The target is an AMP-binding enzyme from Phenylobacterium sp., possibly a single domain of it.

Target sequence: MLKTHHAVAEVAVVGVPDTAQGEVPWAFIEPDPEIMATDVLAAELKGFLRREVGDKAAPAHILFGPLPKTPSGEVVRPLLRRIAETGEAGDVSGLADRAVAAHLVKLRAEALG

Starting minibinder sequence: SRERAEARRIVEILAQFIAFLDRAQLEEVGERYRRYLRDPDLSELRRLIYEGLLAVVERRLRQ

Computed backbone of the complex, before any changes:
């Protein structure tokens, strides 16, 4: 039950509009540095969430990578939502590391492409 | 304690997903957590997690 949470360093969930369901969760997950982020891990996390919370709580997409943060360490959720919805980061001037946004844009394109 | 901090972290993560449940789903999962909490063999860590999750669910149902 709880071993999968040790694979995850940090999680940010955003809601994305969906034609069929109105709004669906997208999960952006920073894995523990020693853990390999794979499709198997993603499937295990979805299964865990379905069992512990419910089917509607399981994210439509899981993207593994560092999370975009301000210099003070706060996750910038509006940027995550913008990337999920549009594929583009927009204004990144508030990020401690702008390369994180570029990486997530690439991951989103690969997941939906 | 370490268990309390770990449970709090897990509850904080899972609460983000609980936010997507509707009222019927919140009532069902809340009853499931109450059922888990009646298990005499439940570990202290799991007890702390389900107590925290149940509090999140109940707060949502009062809205």
């Amino acid at each position: 039950m709880l071993k999968t949470h040790h694979a995850v360093a940090e999680v940010a969930v955003v809601g994305v509009p969906d034609t069929a369901q109105g709004e669906v969760p997208w999960a952006f997950i920073e894995p523990d540095p020693e853990i390999m982020a794979t499709d198997v891990l993603a499937a295990e996390l979805k299964g865990f969430l379905r069992r512990e919370v419910g089917d509607k709580a399981a994210p439509a997409h899981i993207l593994f990578g560092p999370l975009p943060k301000t210099p003070s360490g706060e996750v910038v959720r509006p940027l995550l939502r913008r990337i999920a919805e549009t594929g583009e980061a927009g204004d990144v001037s508030g990020l401690a590391d702008r390369a994180v946004a570029a990486h997530l844009v690439k991951l989103r394109a690969e997941a939906l492409g | 304690s370490r268990e309390r901090a770990e449970a709090r972290r897990i509850v904080e993560i899972l609460a983000q997903f609980i936010a997507f449940l509707d009222r019927a789903q919140l009532e069902e999962v809340g009853e499931r957590y109450r059922r888990y909490l009646r298990d005499p063999d439940l570990s202290e860590l799991r007890r702390l997690i389900y107590e925290g999750l149940l509090a999140v669910v109940e707060r949502r149902l009062r809205q």

All structures here are computer models of the binder with its target, and every binding outcome is a prediction drawn from them, not a measurement.

The first step makes the swap Gln16Pro in the binder's first helix, and it is predicted to be advantageous. Gln16 hydrogen-bonds to the target's Arg77 and to the backbone of its Val11 and Val13. Proline gives up those bonds but still rests against Val13, while binder Ile13 shifts from target Val11 to His5 and Val8. Proline usually strains a helix, so the gain may come from a small reseating of this one against the target. The variant becomes the reference.

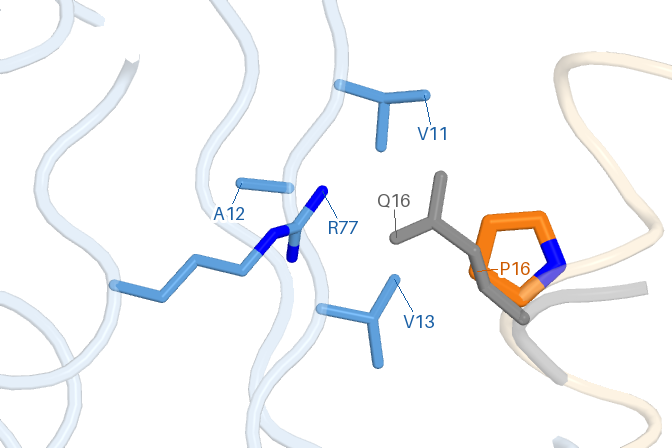
Gln16Pro beside target Val11, Val13 and Arg77, with the old side chain in gray, the new one in orange and target residues in blue. Throughout, dashed lines are the polar contacts of just the one model drawn; a bond that most other predictions lack is treated as absent in the text.

The next step pairs Ile10Ala in the first helix with Gln25Met in the second, and the result ranks worse. Alanine still meets target His5, and methionine lies more fully against target Lys56 than glutamine does. However, binder Phe17 loses target Leu45, and binder Phe20 loses target Val13. Looser packing along the first helix may be the cost, though neither swap can be singled out. Both are dropped.

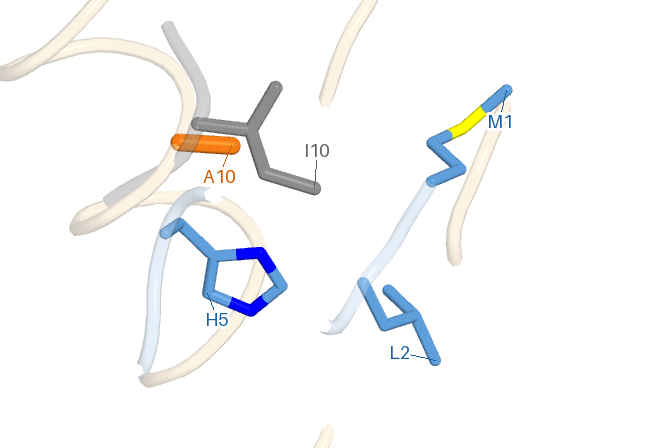
Ile10Ala near target Met1, Leu2 and His5.

Glu6Asn, Ile13Trp, Phe20Glu and Gln25Glu, made together, are computed to be unfavorable. The binder adopts a different pose, with Asn6 against target Ile35 and Met36 and the bulky Trp13 spread over a patch that includes target Leu2, Val8, Ile29 and Leu45. Glu20 finds no lasting partner, whereas Phe20 covers target Val13 to Gly15 and Glu23 to Pro25, and Glu25 only grazes target Arg51. The new contacts apparently do not repay those lost, and the reference stands.

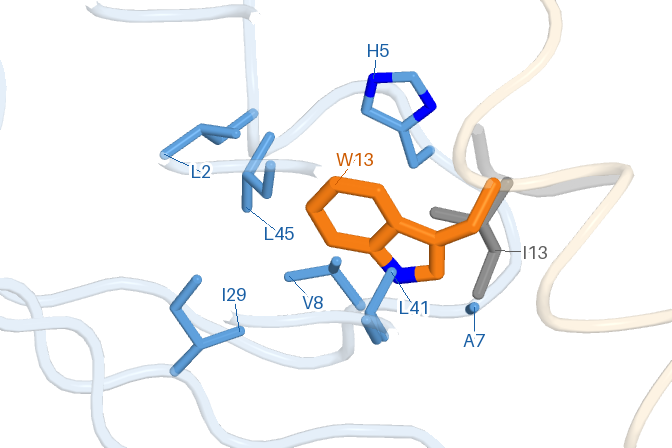
Ile13Trp, with the old binder laid onto the new pose, among target Leu2, His5, Val8, Ile29 and Leu45.

A step combining Glu3Ile, Ile10Thr, Val29Ala and Ser43Pro is predicted to be harmful. Binder positions 3, in the first helix, and 43, in a loop, have no stable contact with the target before or after. Thr10 only brushes target His5, against which isoleucine packs, and Ala29 in the second helix nearly loses target Val53. Shrinking these hydrophobic side chains is a plausible cause, although the other swaps could affect the fold. None is kept.

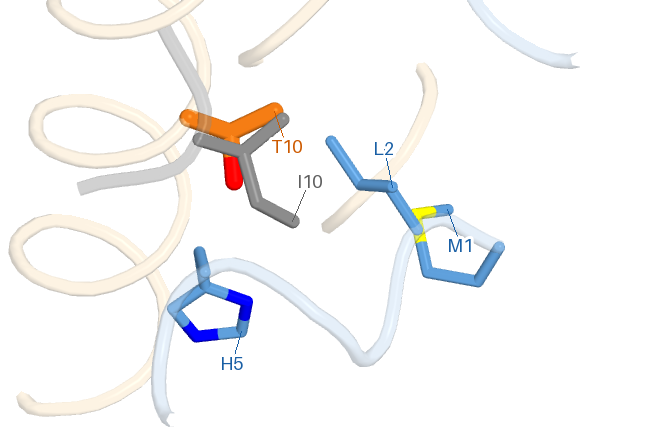
Ile10Thr beside target Met1, Leu2 and His5.

With Glu6Asp, Pro16Glu, Arg32Ser and Tyr33Phe, the design ranks far worse. No reliable pose emerges, so only the old contacts can guide an explanation. Arg32 and Tyr33, in the binder's second helix, both hydrogen-bond to the backbone of target Glu52; serine is probably too short to do so, and phenylalanine lacks the hydroxyl. Glu16 also puts a charge where proline meets target Val13. Any of these could contribute, and the set is discarded.

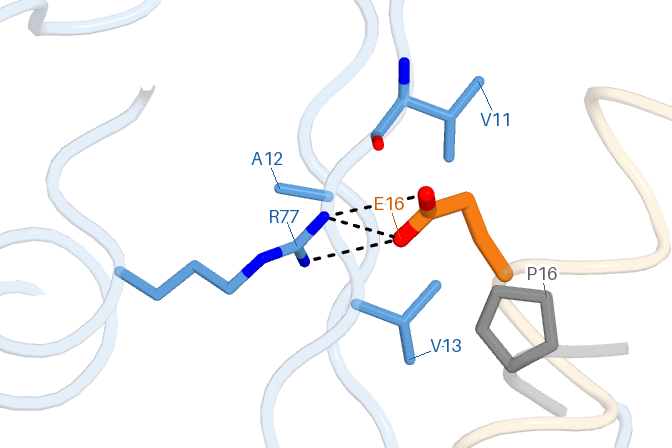
Pro16Glu with target Val11, Ala12, Val13 and Arg77.

Glu6Asp returns alongside Arg46Glu in the third helix, and the pair is predicted to be tolerated, ranking about level with the reference. Asp6 still lies against target His5, and Glu46 against target Met1 despite the reversed charge. The hydrogen bond from binder Tyr50 to target Glu52 disappears at no evident net cost. This suggests that Glu6Asp is not the main problem in the previous step. The reference is unchanged.

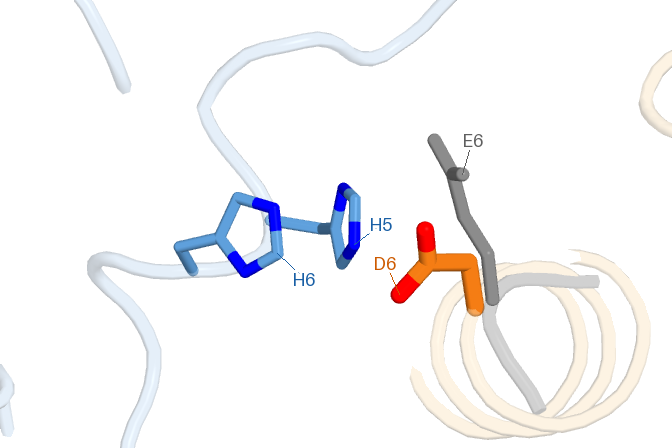
Glu6Asp next to target His5 and His6.

On its own, Ile13Ser in the first helix is predicted to be damaging. Isoleucine fits against target His5 and Val8, whereas the small, polar serine only skims target Val11. Nearby contacts go too: binder Glu6 leaves target His5, Leu14 leaves target Leu49, and Phe17 leaves target Leu45. The branched hydrophobic side chain seems to help seat the whole helix, and Ile13 stays.

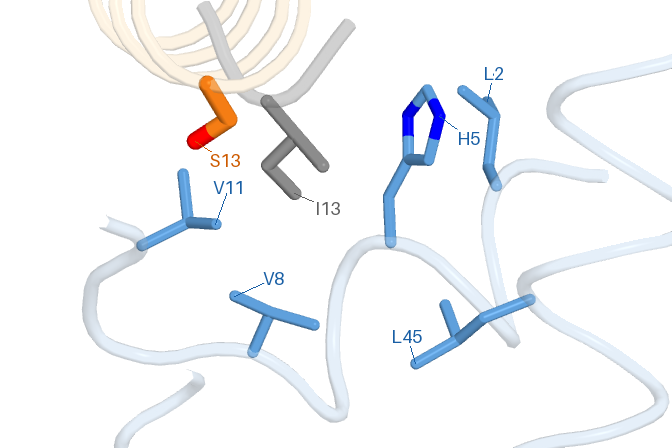
Ile13Ser amid target Leu2, His5, Val8, Val11 and Leu45.

The single swap Phe20Lys is predicted to be harmless, with no clear gain or loss. The binder nevertheless docks differently. Instead of an aromatic ring lying on the target's strands around Val13 and Pro25, there is a lysine forming a salt bridge with target Glu52. The similar ranking thus belongs to another arrangement and does not show that lysine can fill the ring's site. The reference keeps Phe20.

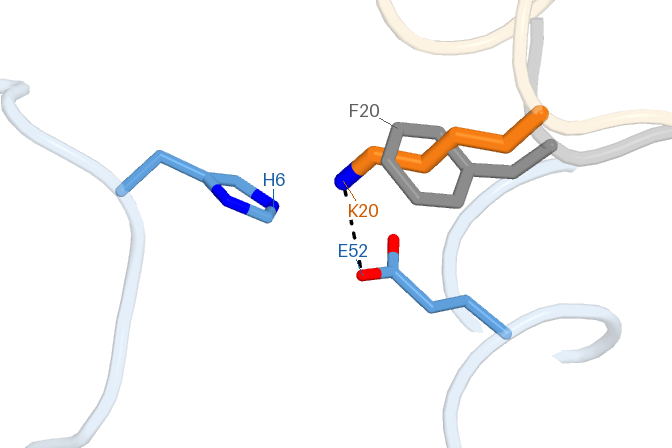
Phe20Lys, with the old binder laid onto the new pose, and target His6 and Glu52.

Arg9Ala, also in the first helix, ranks worse. Arginine lies along target His5 and hydrogen-bonds to the backbone of target Val8 and Ala9, while alanine reaches none of them. Binder Phe17 also slips away from target Leu45 and Ala57. A long hydrogen-bond donor appears to tether this end of the helix, so Arg9 is retained.

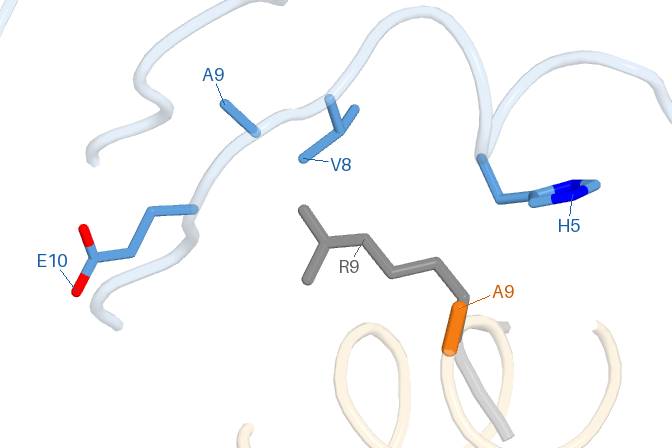
Arg9Ala facing target His5, Val8, Ala9 and Glu10.

In the second helix, Gln25Asp is computed to be favorable. Glutamine makes only glancing contact with target Lys56, but aspartate packs against it and forms a salt bridge. Asp22, in the binder's adjoining loop, now pairs with the same lysine, and binder Ile18 regains target Val53. Charge complementarity probably accounts for the gain, outweighing small packing losses at binder Phe17 and Phe20. This design becomes the reference.

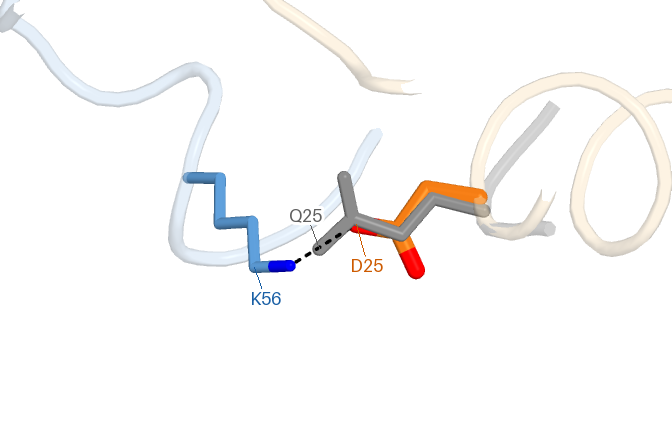
Gln25Asp with target Lys56.

The following step joins Leu14Gly in the first helix to Asp25Glu, and it is predicted to be helpful. Glutamate preserves the salt bridge to target Lys56. Glycine surrenders the leucine's packing on target Phe48 and Leu49, keeping only a faint contact with the latter. Meanwhile, binder Phe17 recovers target Ala57, and Phe20 gains target Glu23 and Val24 while losing Val14. Removing bulk may let the rings settle better, but the effects of the two swaps cannot be separated. Both carry forward.

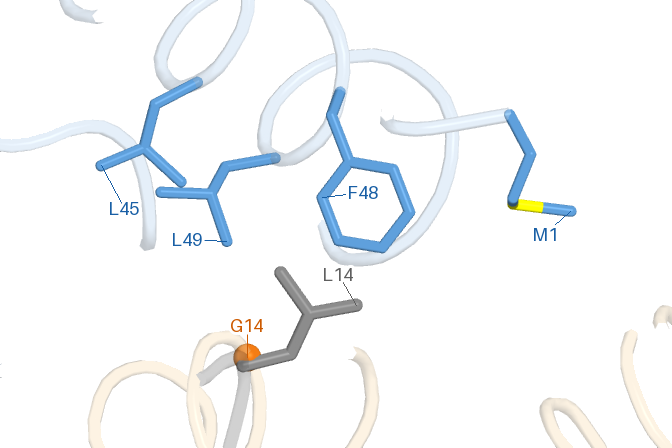
Leu14Gly opposite target Met1, Leu45, Phe48 and Leu49.

Glu12Asp, Leu21Ile, Asp22Gly and Arg46Asn together rank better than that reference. In the loop after the binder's first helix, Leu21 contacts only target Val53, whereas Ile21 also reaches Lys56 and Ala57. Binder position 12 stays clear of the target, and position 46 remains marginal. Both salt bridges to target Lys56, from binder positions 22 and 25, vanish, so they seem dispensable here. Broader packing by Ile21, perhaps aided by the flexible glycine beside it, is a likely but untested explanation. All four swaps enter the reference.

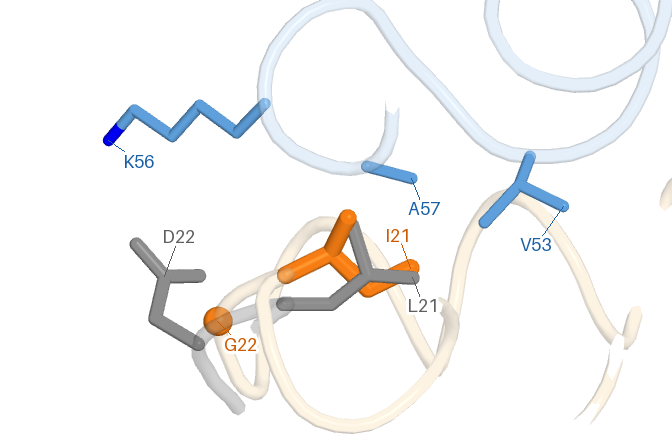
Leu21Ile and Asp22Gly beside target Val53, Lys56 and Ala57.

Arg9His, Ile10Val, Phe20Trp and Leu53Val, introduced at once, are predicted to be severely damaging. The binder can no longer be placed with confidence. Histidine lacks the reach of Arg9, which bonds to target His5 and Val8; valine is smaller than Ile10, which now contacts target Leu2, His5 and Phe48; and tryptophan may overfill the site of Phe20. Leu53, in the binder's third helix, only grazes target Phe48. The blame cannot be apportioned, and the reference holds.

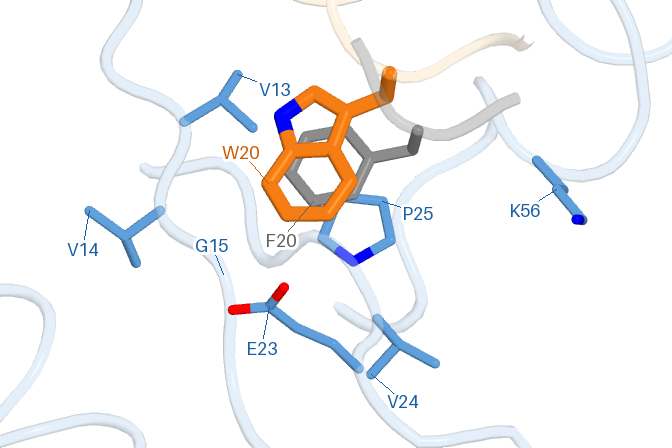
Phe20Trp near target Val13, Gly15, Glu23, Val24 and Pro25.

Made alone, Phe20Asn is computed to be strongly unfavorable. Phenylalanine covers target Val13, Gly15, Glu23, Val24 and Pro25, and with asparagine no dependable pose is found. A small amide probably cannot replace the ring's broad nonpolar face. Unlike lysine in an earlier background, it yields no equally ranked alternative docking, and the swap is rejected.

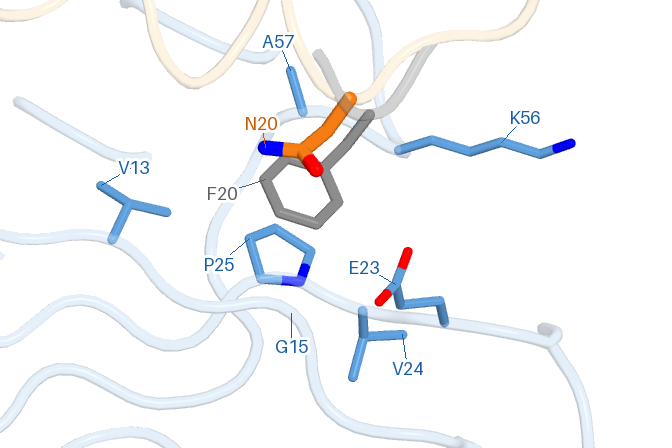
Phe20Asn, with the variant laid onto the earlier design's pose, by target Val13, Gly15, Glu23 and Pro25.

A step that combines Ile10Thr with the reversion Ile21Leu ranks far worse. Thr10 keeps target Phe48 but loses Leu2 and His5, and Leu21 keeps target Val53 but loses Lys56 and Ala57. Binder Arg9 also gives up a hydrogen bond to target His5. The salt bridge from binder Glu25 to target Lys56 returns without rescuing the design, which suggests that packing matters more, though the share of each swap is unknown. Both isoleucines stay.

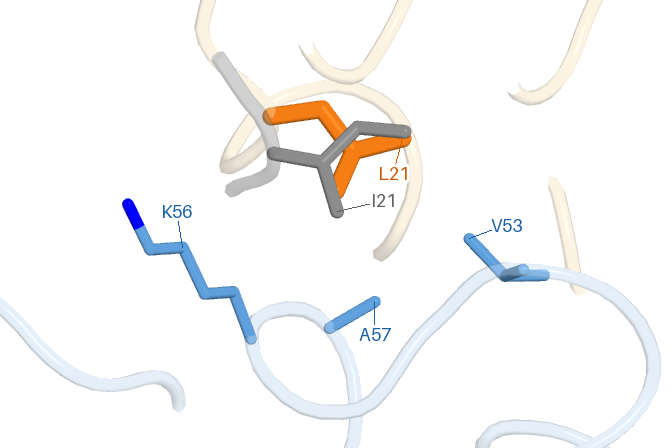
Ile21Leu against target Val53, Lys56 and Ala57.

The set Phe17Tyr, Phe20Trp, Tyr50Leu and Leu53Met is predicted to be very harmful, and it leaves the pose uncertain. Binder Phe17, in the first helix, sits in a hydrophobic pocket of target Val13, Ala27, Leu49, Ala57 and Pro59, where an added hydroxyl would probably be unwelcome. Tryptophan again enlarges position 20, and Leu50 in the third helix cannot hydrogen-bond to target Glu52 as tyrosine does. With several possible causes, the set is put aside.

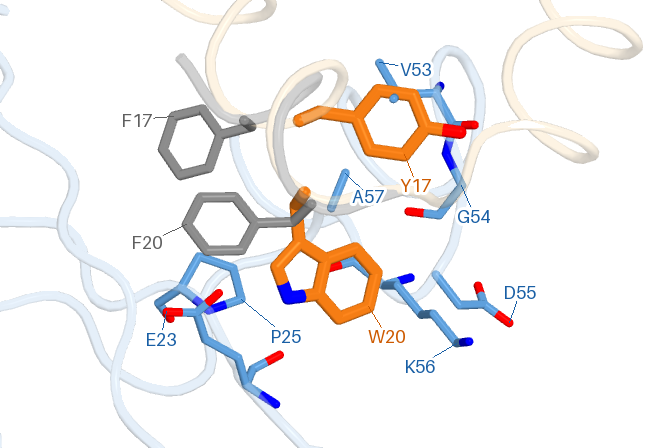
Phe17Tyr and Phe20Trp, with the variant laid onto the earlier design's pose, near target Glu23, Pro25, Val53, Lys56 and Ala57.

Phe20Leu, by itself, ranks far worse than the reference. Leucine is hydrophobic, yet no convincing complex is modeled once it replaces the ring that spans target Val13, Gly15 and Pro25. In this pose, the site seems to need the flat shape and reach of phenylalanine as well as its nonpolar character. Phe20 remains.

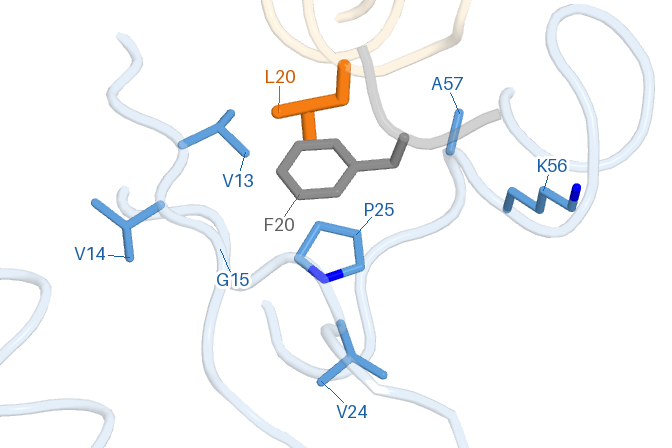
Phe20Leu with target Val13, Val14, Gly15, Val24 and Pro25.

Asn46Pro, in the binder's third helix, is predicted to be tolerated, leaving the ranking essentially unchanged. Asparagine makes only a fleeting contact with target Met1, and proline makes none that persists. This position evidently contributes little to the interface. With nothing gained, the reference keeps Asn46.

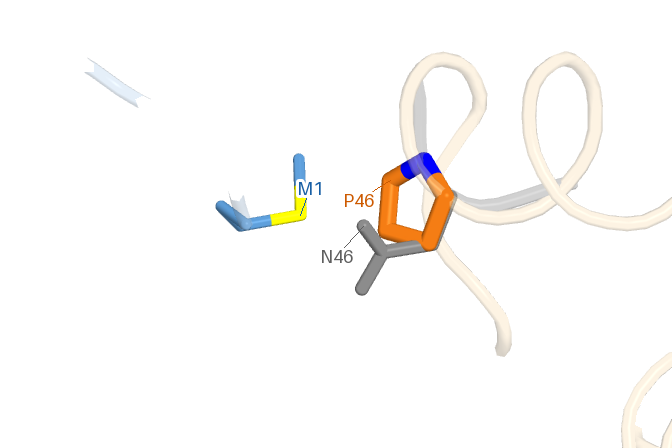
Asn46Pro near target Met1.

Glu6Tyr with Phe17Ile is computed to be highly unfavorable, and no trustworthy pose results. Tyrosine replaces a glutamate that hydrogen-bonds to target His5, and isoleucine is probably too short to fill the target pocket between Val13, Leu49 and Pro59. The earlier tolerance of Glu6Asp makes position 17 the likelier cause, but tyrosine is a much larger change than aspartate and cannot be cleared. Neither swap is adopted.

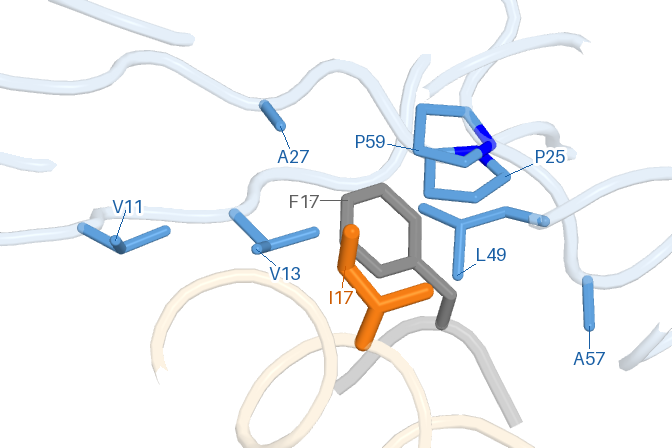
Phe17Ile among target Val13, Ala27, Leu49, Ala57 and Pro59.

The best design overall is therefore the reference established by the step containing Leu21Ile. It carries Glu12Asp, Leu14Gly, Gln16Pro, Leu21Ile, Asp22Gly, Gln25Glu and Arg46Asn, ranks far better than the starting binder, and has a confidently modeled interface.

Final sequence: SRERAEARRIVDIGAPFIAFIGRAELEEVGERYRRYLRDPDLSELNRLIYEGLLAVVERRLRQ

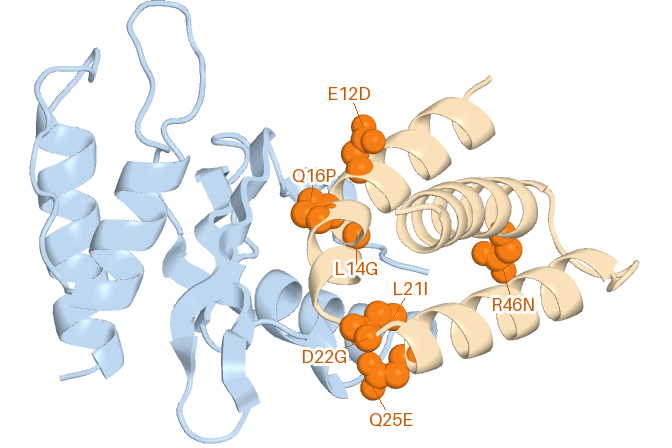
The whole final complex, with the target in pale blue, the binder in pale orange and the side chains that differ from the start as orange spheres.

For this target, the predictions favor an interface carried by the binder's first helix and the loop after it. Phe17 fills the hydrophobic pocket around target Leu49, Ala57 and Pro59, while Phe20 lies across target Val13, Gly15 and Pro25. Isoleucines suit binder positions 10 and 13, against target Leu2 and His5, and position 21, against target Val53, Lys56 and Ala57. The evidence for positions 10, 17 and 21 comes only from combined swaps. Proline is preferred to glutamine at position 16, and glycine is accommodated at 14.

Around this core, the models favor a long donor such as Arg9 reaching the target backbone near Val8, with binder Arg32, Tyr33 and Tyr50 hydrogen-bonding to target Glu52. An acid at binder position 25 is predicted to help opposite target Lys56, although its salt bridge is absent from the best design, and position 46 is permissive. The predictions argue against shortening Arg9, putting small or polar residues in place of the interface isoleucines, and replacing either phenylalanine, since even another hydrophobic side chain can cost the modeled pose.